# A nanobody against Pedobacter hemoglobin

The starting design is a 119-residue nanobody set against a largely helical surface of hemoglobin from Pedobacter, possibly just one domain of that protein. Every structure and outcome here is computed, and none has been measured.

Target: MNLNLKITLPEDFKILCDLFQVTPEEIINKFINRVSFPFYYSRPDGNERWATLFFLNEISEGNPSVQAELPLHEPFMDALAEVVFKHLDIGNKNVEKAELAGRMVMKKWHKHILAERKK

Starting nanobody: QVQLVESGGGLVQAGGSLRLSCTASGRTDNIFEMAWFRQAPGKEREFLATVQGSSGAAYYMDSVKGRFTISRDKGKNTVYLQMDSLKPEDTAVYYCTAFLLGSPDFSYWGQGTQVTVSS

Structure prediction before any mutation:
């Protein structure tokens, strides 16, 4: 999905980008590309799970609706892990294939939750 | 807060077995994944195995696959690591970790339990 967003860059963020010679766009894209359960589960030994964990912490802190829906999410999180881990085992740790398999579960999870919320 | 306490470490001869336990206490309802790591003297911390939610889907590193089995109880508060066919190179401090939704920390770690495998 392509979306145009207007973001006001805080001065502290712009200064850090200048100091360490990265563009704001580069670092923002790095973060959003790493917010992903398929990415997360396909790298169980990796150090790059931080973006997904940060996202999860931010959306669930003090949010009662997230807590109330956990039973709806848990079976899909379990299925996602099972599918991704299986593809890592079978595919000689082919992370790309494991991510692709996880994305299929993500589509099913998404569709199911939206349907449940209409009830 | 969540506290993790490992137990079951000890001294064992090569070829022997040990079963490690890790019990979580406190606010444990948001734990979605538990894992085992180890660290030998002078080495980097090494991921060993992870187990997902209530389904028990698990993933193992090649160095321990077929010898180690990760499992958790139905309450999701305890994770086990069954270690068979132990080798001297398995000598390390073993740590469990838990990953939680909505925690100010992204993951929690136990204090570790020593495993020593003699030749």
């Amino acid at each position: 999905m392509n979306l145009n967003l207007k973001i006001t860059l805080p001065e502290d963020f712009k200064i850090l980008c200048d100091l360490f010679q990265v563009t704001p766009e580069e670092i923002i894209n790095k973060f959003i590309n790493r917010v992903s359960f398929p990415f997360y589960y396909s790298r169980p030994d990796g150090n790059e799970r931080w973006a997904t964990l940060f996202f999860l912490n931010e959306i669930s802190e003090g949010n009662p609706s997230v807590q109330a829906e956990l039973p709806l999410h848990e079976p899909f999180m379990d299925a996602l892990a099972e599918v991704v881990f299986k593809h890592l085992d079978i595919g000689n740790k082919n992370v790309e294939k494991a991510e692709l398999a996880g994305r299929m579960v993500m589509k099913k999870w998404h569709k199911h939750i939206l349907a449940e919320r209409k009830k | 807060q969540v506290q993790l306490v490992e137990s079951g470490g000890g001294l064992v001869q090569a070829g022997g077995s040990l079963r490690l336990s890790c019990t979580a206490s406190g606010r444990t309802d948001n734990i979605f994944e538990m894992a085992w790591f180890r660290q030998a003297p002078g080495k980097e911390r090494e991921f060993l195995a992870t187990v997902q939610g209530s389904s028990g889907a698990a993933y193992y590193m090649d160095s321990v696959k077929g010898r180690f089995t990760i499992s958790r109880d139905k309450g999701k508060n305890t994770v086990y690591l069954q270690m068979d066919s132990l080798k001297p190179e398995d000598t390390a401090v073993y740590y469990c970790t838990a990953f939680l939704l909505g925690s100010p920390d992204f993951s929690y770690w136990g204090q570790g339990t020593q495993v020593t495998v003699s030749s």

Numbering runs sequentially along each chain, not by an antibody scheme. In CDR1, Glu33 hydrogen-bonds to the target's Tyr40 and forms a salt bridge with its Arg49. CDR2 covers the target's Tyr41 and the helix carrying Asp78 and Phe85, while CDR3 follows the target from Leu53 to Ser60. The framework contributes too, pairing Asp62 with target Lys93 and Lys65 with target Asp89.

Each design is compared with the reference, the best design so far, and its replacements are kept only if it improves on it.

## CDR3 along the target's Leu56 and Asn57

For p.Ser103Ile, predicted binding is steady, and the reference stays. CDR3's Ser103 hydrogen-bonds to target Asn57 through its backbone. Isoleucine only grazes that residue, and the bond passes to the binder's Pro104, while Gly102 loses its bond to target Ser60. The loop seems to trade contacts without profiting from the greasier side chain.

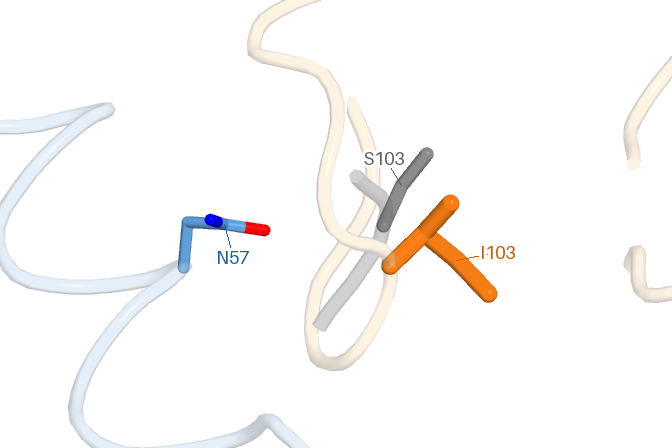
Binder p.Ser103Ile beside target Asn57, with the old side chain gray, the new one orange and target residues blue. These views use one predicted model apiece and draw its polar contacts as dashes; the description keeps to bonds found in a majority of the models.

Predicted binding improves after p.Leu101Phe, giving a new reference. Leucine at this CDR3 position rests on target Leu56; the ring keeps that contact and reaches Leu70, probably covering more of a hydrophobic patch. The binder's Gln52 also gains a hydrogen bond to target Asp78.

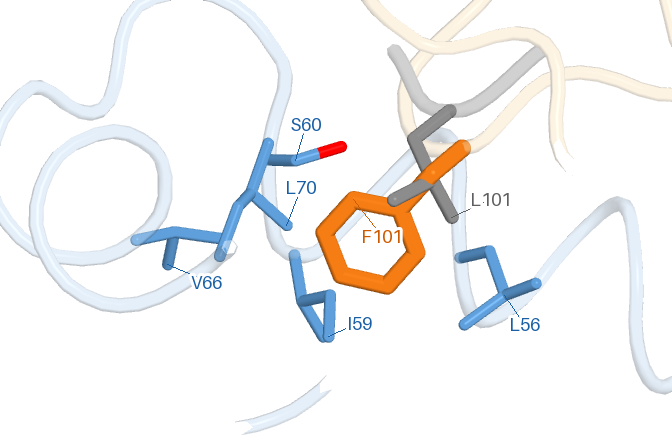
Binder p.Leu101Phe with target Leu56, Ser60, Val66 and Leu70.

## The Phe85 face and the surrounding loops

With p.Thr50Asn installed, the nanobody is expected to be a far inferior binder. Both side chains lie against target Phe85 from CDR2, so the contacts don't explain the drop. Perhaps a polar amide suits that aromatic surface less well than threonine's methyl group.

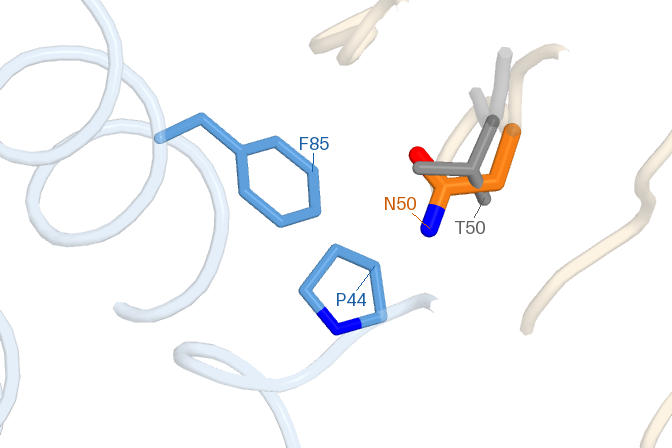
Binder p.Thr50Asn with target Pro44 and Phe85.

With p.Ala57Pro/p.Phe101Asp, the binder likely ranks far below the reference, and the model cannot place it reliably. In the reference, Ala57 touches target Glu82 and Phe101 covers target Leu56 and Leu70. A carboxylate would be costly to bury between leucines, and proline could distort CDR2; either might be responsible.

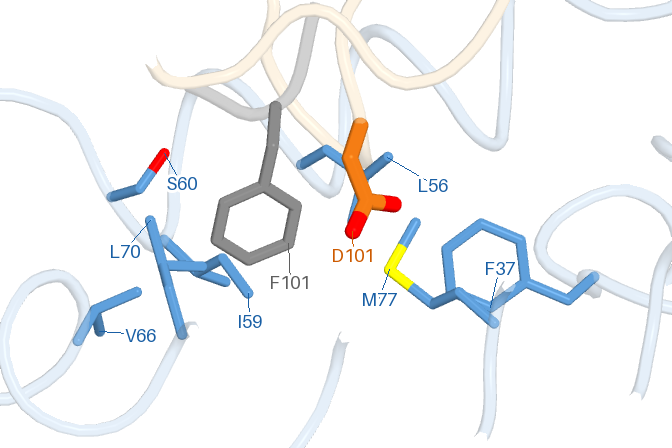
Binder p.Phe101Asp, laid onto the earlier design's pose, near target Leu56, Leu70 and Met77.

For p.Tyr59Asp/p.Phe99Leu, computed binding is much lower, again without a trustworthy complex. CDR2's Tyr59 spreads over target Pro44, Phe85, Leu88 and Asp89 and hydrogen-bonds to Lys93, while CDR3's Phe99 meets target Tyr40 and Leu53. Both rings go at once, and an acid may land near Asp89, so the blame cannot be apportioned.

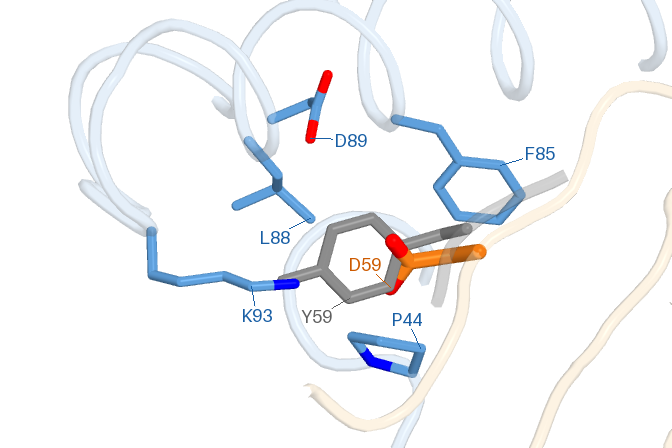
Binder p.Tyr59Asp with target Pro44, Phe85, Leu88, Asp89 and Lys93.

Modelled binding remains comparable after p.Asp29Glu, which is not kept. Neither acid at this CDR1 position makes a lasting contact with the target, so the extra methylene presumably has little to act on.

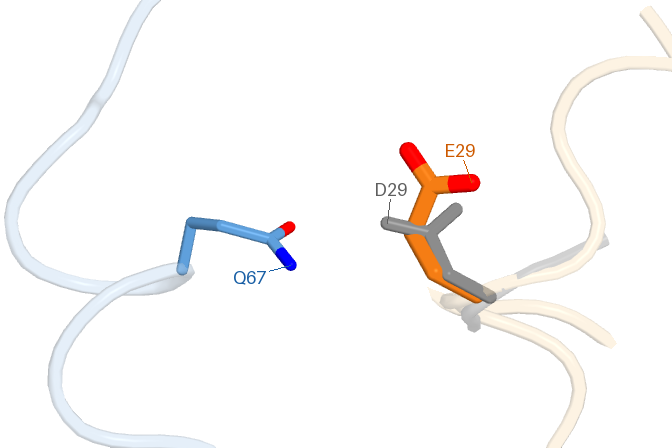
Binder p.Asp29Glu near target Gln67.

With p.Ala57Ile/p.Phe99Tyr in place, the model predicts a superior binder, and this becomes the reference. Where alanine reached only target Glu82, isoleucine lies along Asp78, Ala81, Glu82 and Phe85. Tyr99 keeps target Leu53 but loosens from Tyr40. Framework Phe37 gains contact with target Asp45, and the binder's Ser55 stops leaning on Asp78. Better filling along the helix is a plausible cause, though neither replacement is tested alone.

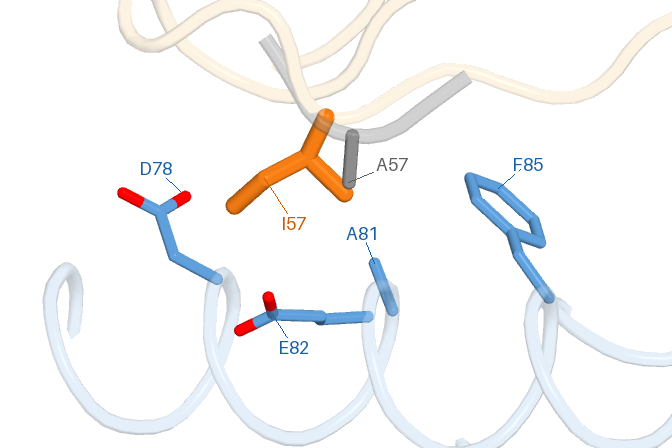
Binder p.Ala57Ile with target Asp78, Ala81, Glu82 and Phe85.

## Polar contacts and the CDR3 backbone

With p.Glu33Asp, the binder is predicted to rank below the reference. The shorter CDR1 acid keeps the salt bridge to target Arg49 but here misses the hydrogen bond to Tyr40. The binder's Gln52 also packs less against target Asp78, and Phe101 leaves target Met77, suggesting that the shorter reach disturbs the wider fit.

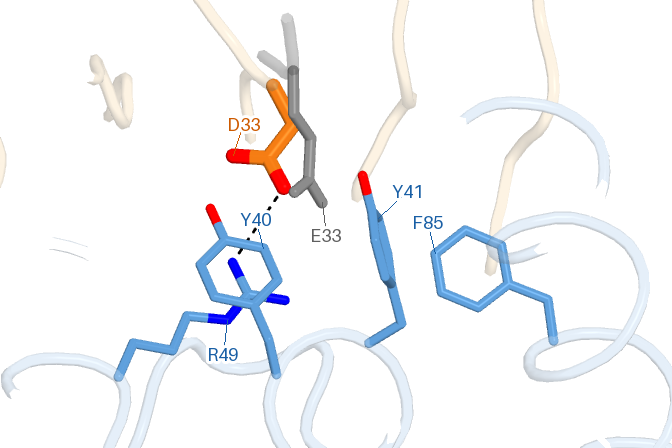
Binder p.Glu33Asp with target Tyr40, Tyr41 and Arg49.

For p.Ala58Lys/p.Phe101Arg, predicted binding is far lower, with no dependable placement. CDR2's Ala58 only brushes target Phe85, whereas Phe101 sits on target Leu56, Leu70 and Met77. Both designs that put a charge at position 101 fare badly, as a hydrophobic site would suggest, but each carries a second replacement.

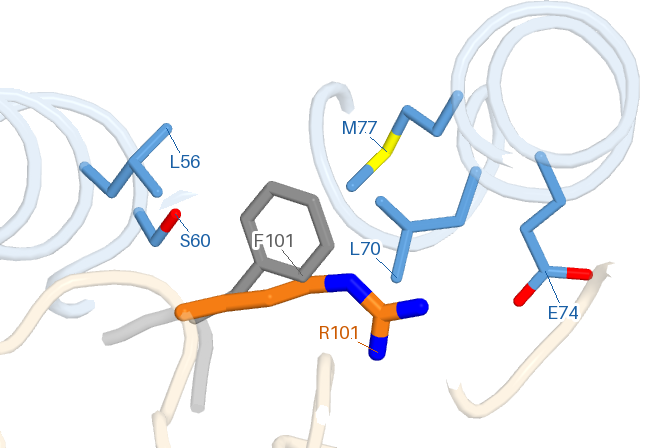
Binder p.Phe101Arg, laid onto the earlier design's pose, near target Leu56, Leu70, Glu74 and Met77.

Computed binding improves after p.Ser103Gly/p.Pro104Gly, and both glycines enter the reference. Position 103 keeps its backbone bond to target Asn57, and position 104 still only skims it. The gains are next door: Gly102 bonds to target Asn57, and Phe106 reaches target Trp50. A more pliable CDR3 may settle better against the helix.

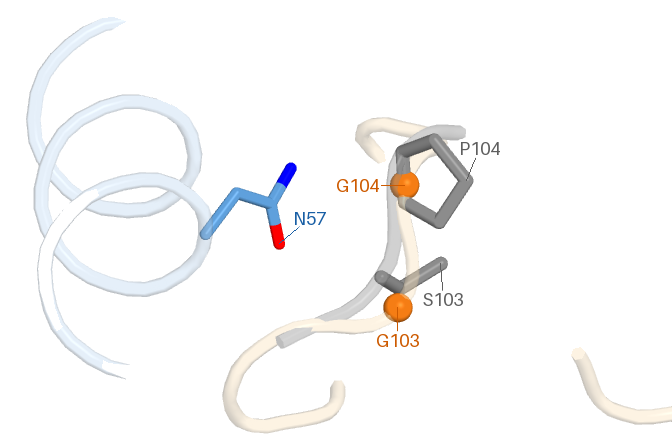
Binder p.Ser103Gly/p.Pro104Gly beside target Asn57.

With p.Gln52Met installed, the prediction is for an inferior binder. CDR2's glutamine hydrogen-bonds to target Tyr41 and Asp78; methionine packs against Tyr41 and Ala81 but makes neither bond. Although the binder's Ser55 picks up a bond to Asp78, its Ile57 slips off Asp78 and Ala81, and the salt bridge from binder Lys74 to target Glu74 disappears. The amide appears to help hold CDR2 in register.

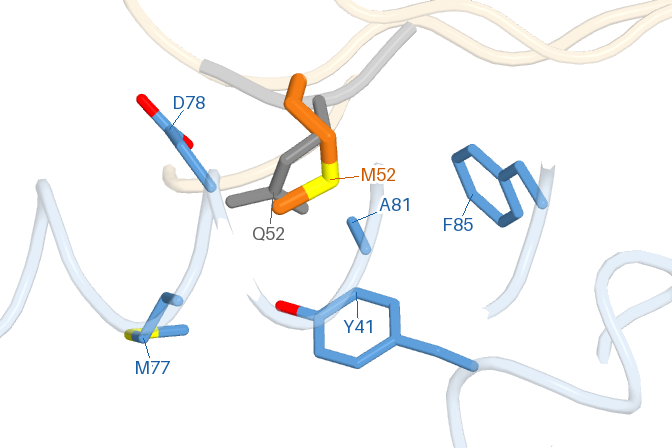
Binder p.Gln52Met with target Tyr41, Asp78 and Ala81.

With p.Asn30Arg, the binder likely ranks above the reference, which it replaces. Asparagine at this CDR1 position hardly reaches target Gln67 and Leu70, while arginine lies against Gln67 and hydrogen-bonds to it, probably thanks to its length. Phe101 adds target Val66, though Gly102 gives up its bond to target Asn57.

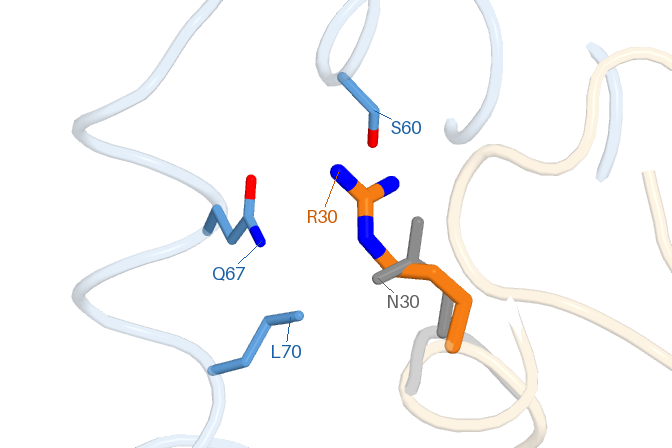
Binder p.Asn30Arg with target Ser60, Gln67 and Leu70.

## The Arg49 and Phe54 helix, and neighbouring Tyr41

For p.Glu33Asp/p.Asp105Leu, modelled binding is lower. This time Asp33 keeps both target partners, Tyr40 and Arg49, and CDR3's Leu105 packs against target Phe54, where aspartate merely skirted Asn57. Yet the binder's Phe32, Tyr99 and Phe101 lose target Tyr41, Tyr40 and Met77, respectively. Leucine's share is unknown, but the recurring Met77 loss suggests that Asp33 costs packing even when its hydrogen bond survives.

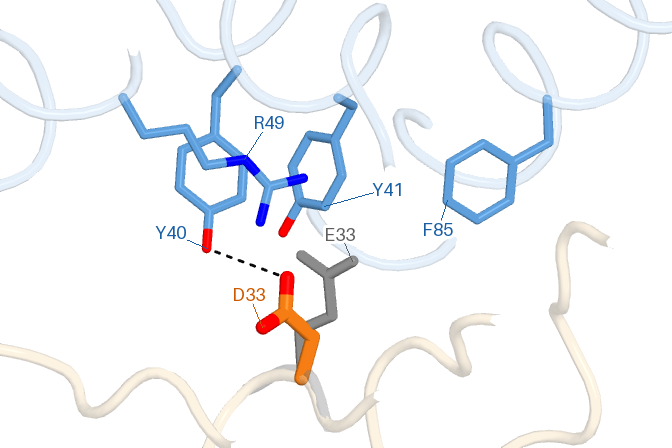
Binder p.Glu33Asp with target Tyr40, Tyr41, Arg49 and Phe85.

Predicted binding improves after p.Asp105Gly/p.Ser107Pro, and the pair is carried forward. Gly105 lightly touches target Trp50, Leu53 and Phe54 as well as Asn57, and Pro107 grazes Leu53, where serine had no stable contact. Framework Phe37 packs against target Asp45, but Phe32 loses target Tyr41, Phe101 loses target Val66, and Gly103 loses its backbone bond. These contacts don't account for the gain; removing a charge beside hydrophobic residues or stiffening the loop's base might.

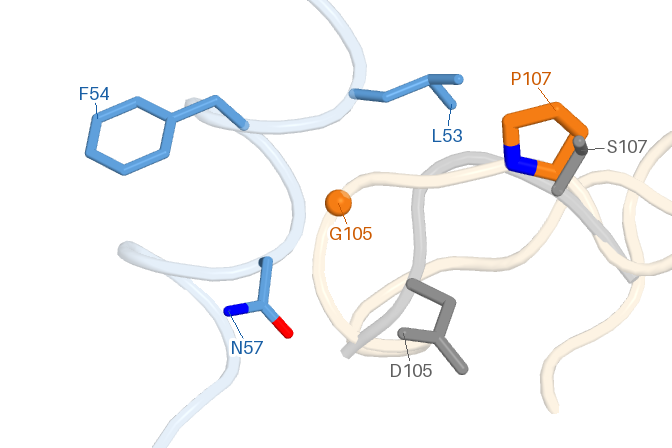
Binder p.Asp105Gly/p.Ser107Pro with target Leu53, Phe54 and Asn57.

With p.Glu33Tyr/p.Gly102Thr installed, the nanobody is expected to be a much poorer binder, and its position becomes uncertain. Tyrosine cannot replace Glu33's salt bridge to target Arg49, and threonine adds bulk where CDR3's Gly102 skims target Leu56, Asn57 and Ser60. Either could upset the fit.

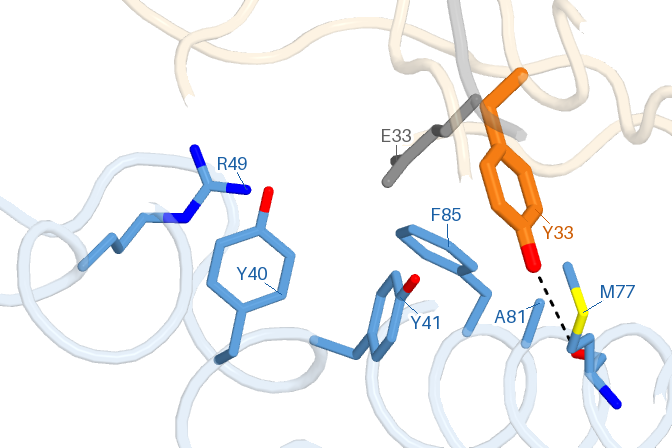
Binder p.Glu33Tyr with target Tyr40, Tyr41 and Arg49.

With p.Asp29Ser/p.Gln52Leu, the binder is predicted to fall below the reference. Ser29 loses only a glancing contact with target Gln67. Leu52 preserves the packing on target Tyr41, Asp78 and Ala81 but forfeits the hydrogen bonds, and Tyr99 leaves target Tyr40. The parallel with methionine makes position 52 the likelier cause.

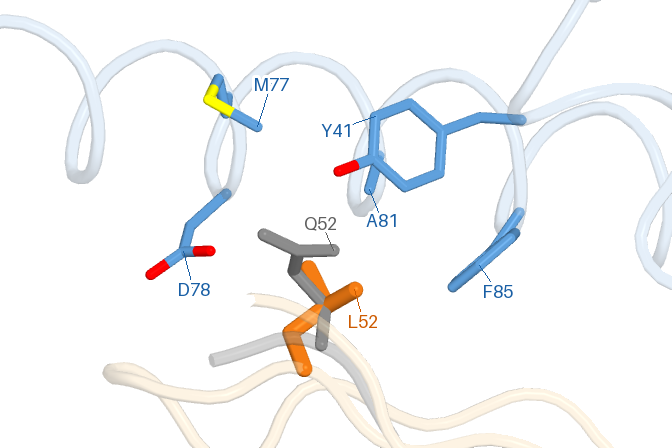
Binder p.Gln52Leu with target Tyr41, Asp78 and Ala81.

## The assembled interface

The best design is the reference established by p.Asp105Gly/p.Ser107Pro, which also carries Arg30, Ile57, Tyr99, Phe101, Gly103 and Gly104. It is predicted to bind far better than the start, with a confidently modelled interface.

Final nanobody: QVQLVESGGGLVQAGGSLRLSCTASGRTDRIFEMAWFRQAPGKEREFLATVQGSSGIAYYMDSVKGRFTISRDKGKNTVYLQMDSLKPEDTAVYYCTAYLFGGGGFPYWGQGTQVTVSS

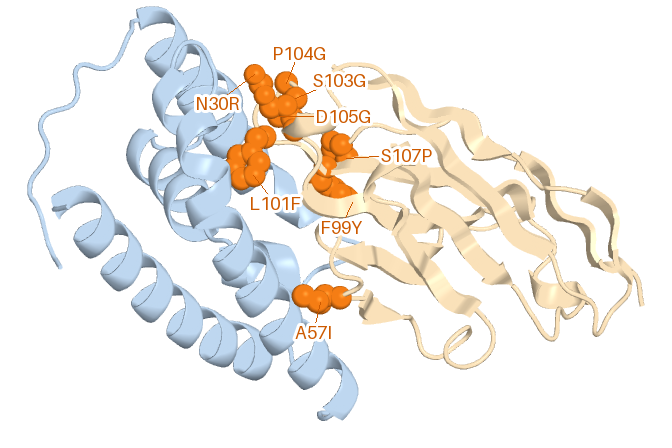
The whole final complex, with the target pale blue, the binder pale orange and side chains that differ from the start as orange spheres.

## What this target wants

The predictions favor broad hydrophobic packing held in place by well-matched polar groups. The best-supported packing choice is Phe101, over the target's Leu56, Leu70 and Met77. Ile57 along the target's Asp78 to Phe85 stretch, Tyr59 on its Pro44 and Phe85, and Tyr99 on its Leu53 also fit, though their evidence comes from paired replacements.

Among polar positions, the model prefers full-length Glu33 for target Tyr40 and Arg49, the amide of Gln52 for target Tyr41 and Asp78, and a long Arg30 for target Gln67. Beside target Asn57, it favors a glycine-rich CDR3 that binds through its backbone, with proline at 107.

The predictions argue against shortening Glu33, making position 52 hydrophobic or exchanging Thr50 for asparagine. Less certainly, they also disfavor charge at 59 or 101 and a bulky ring at 33.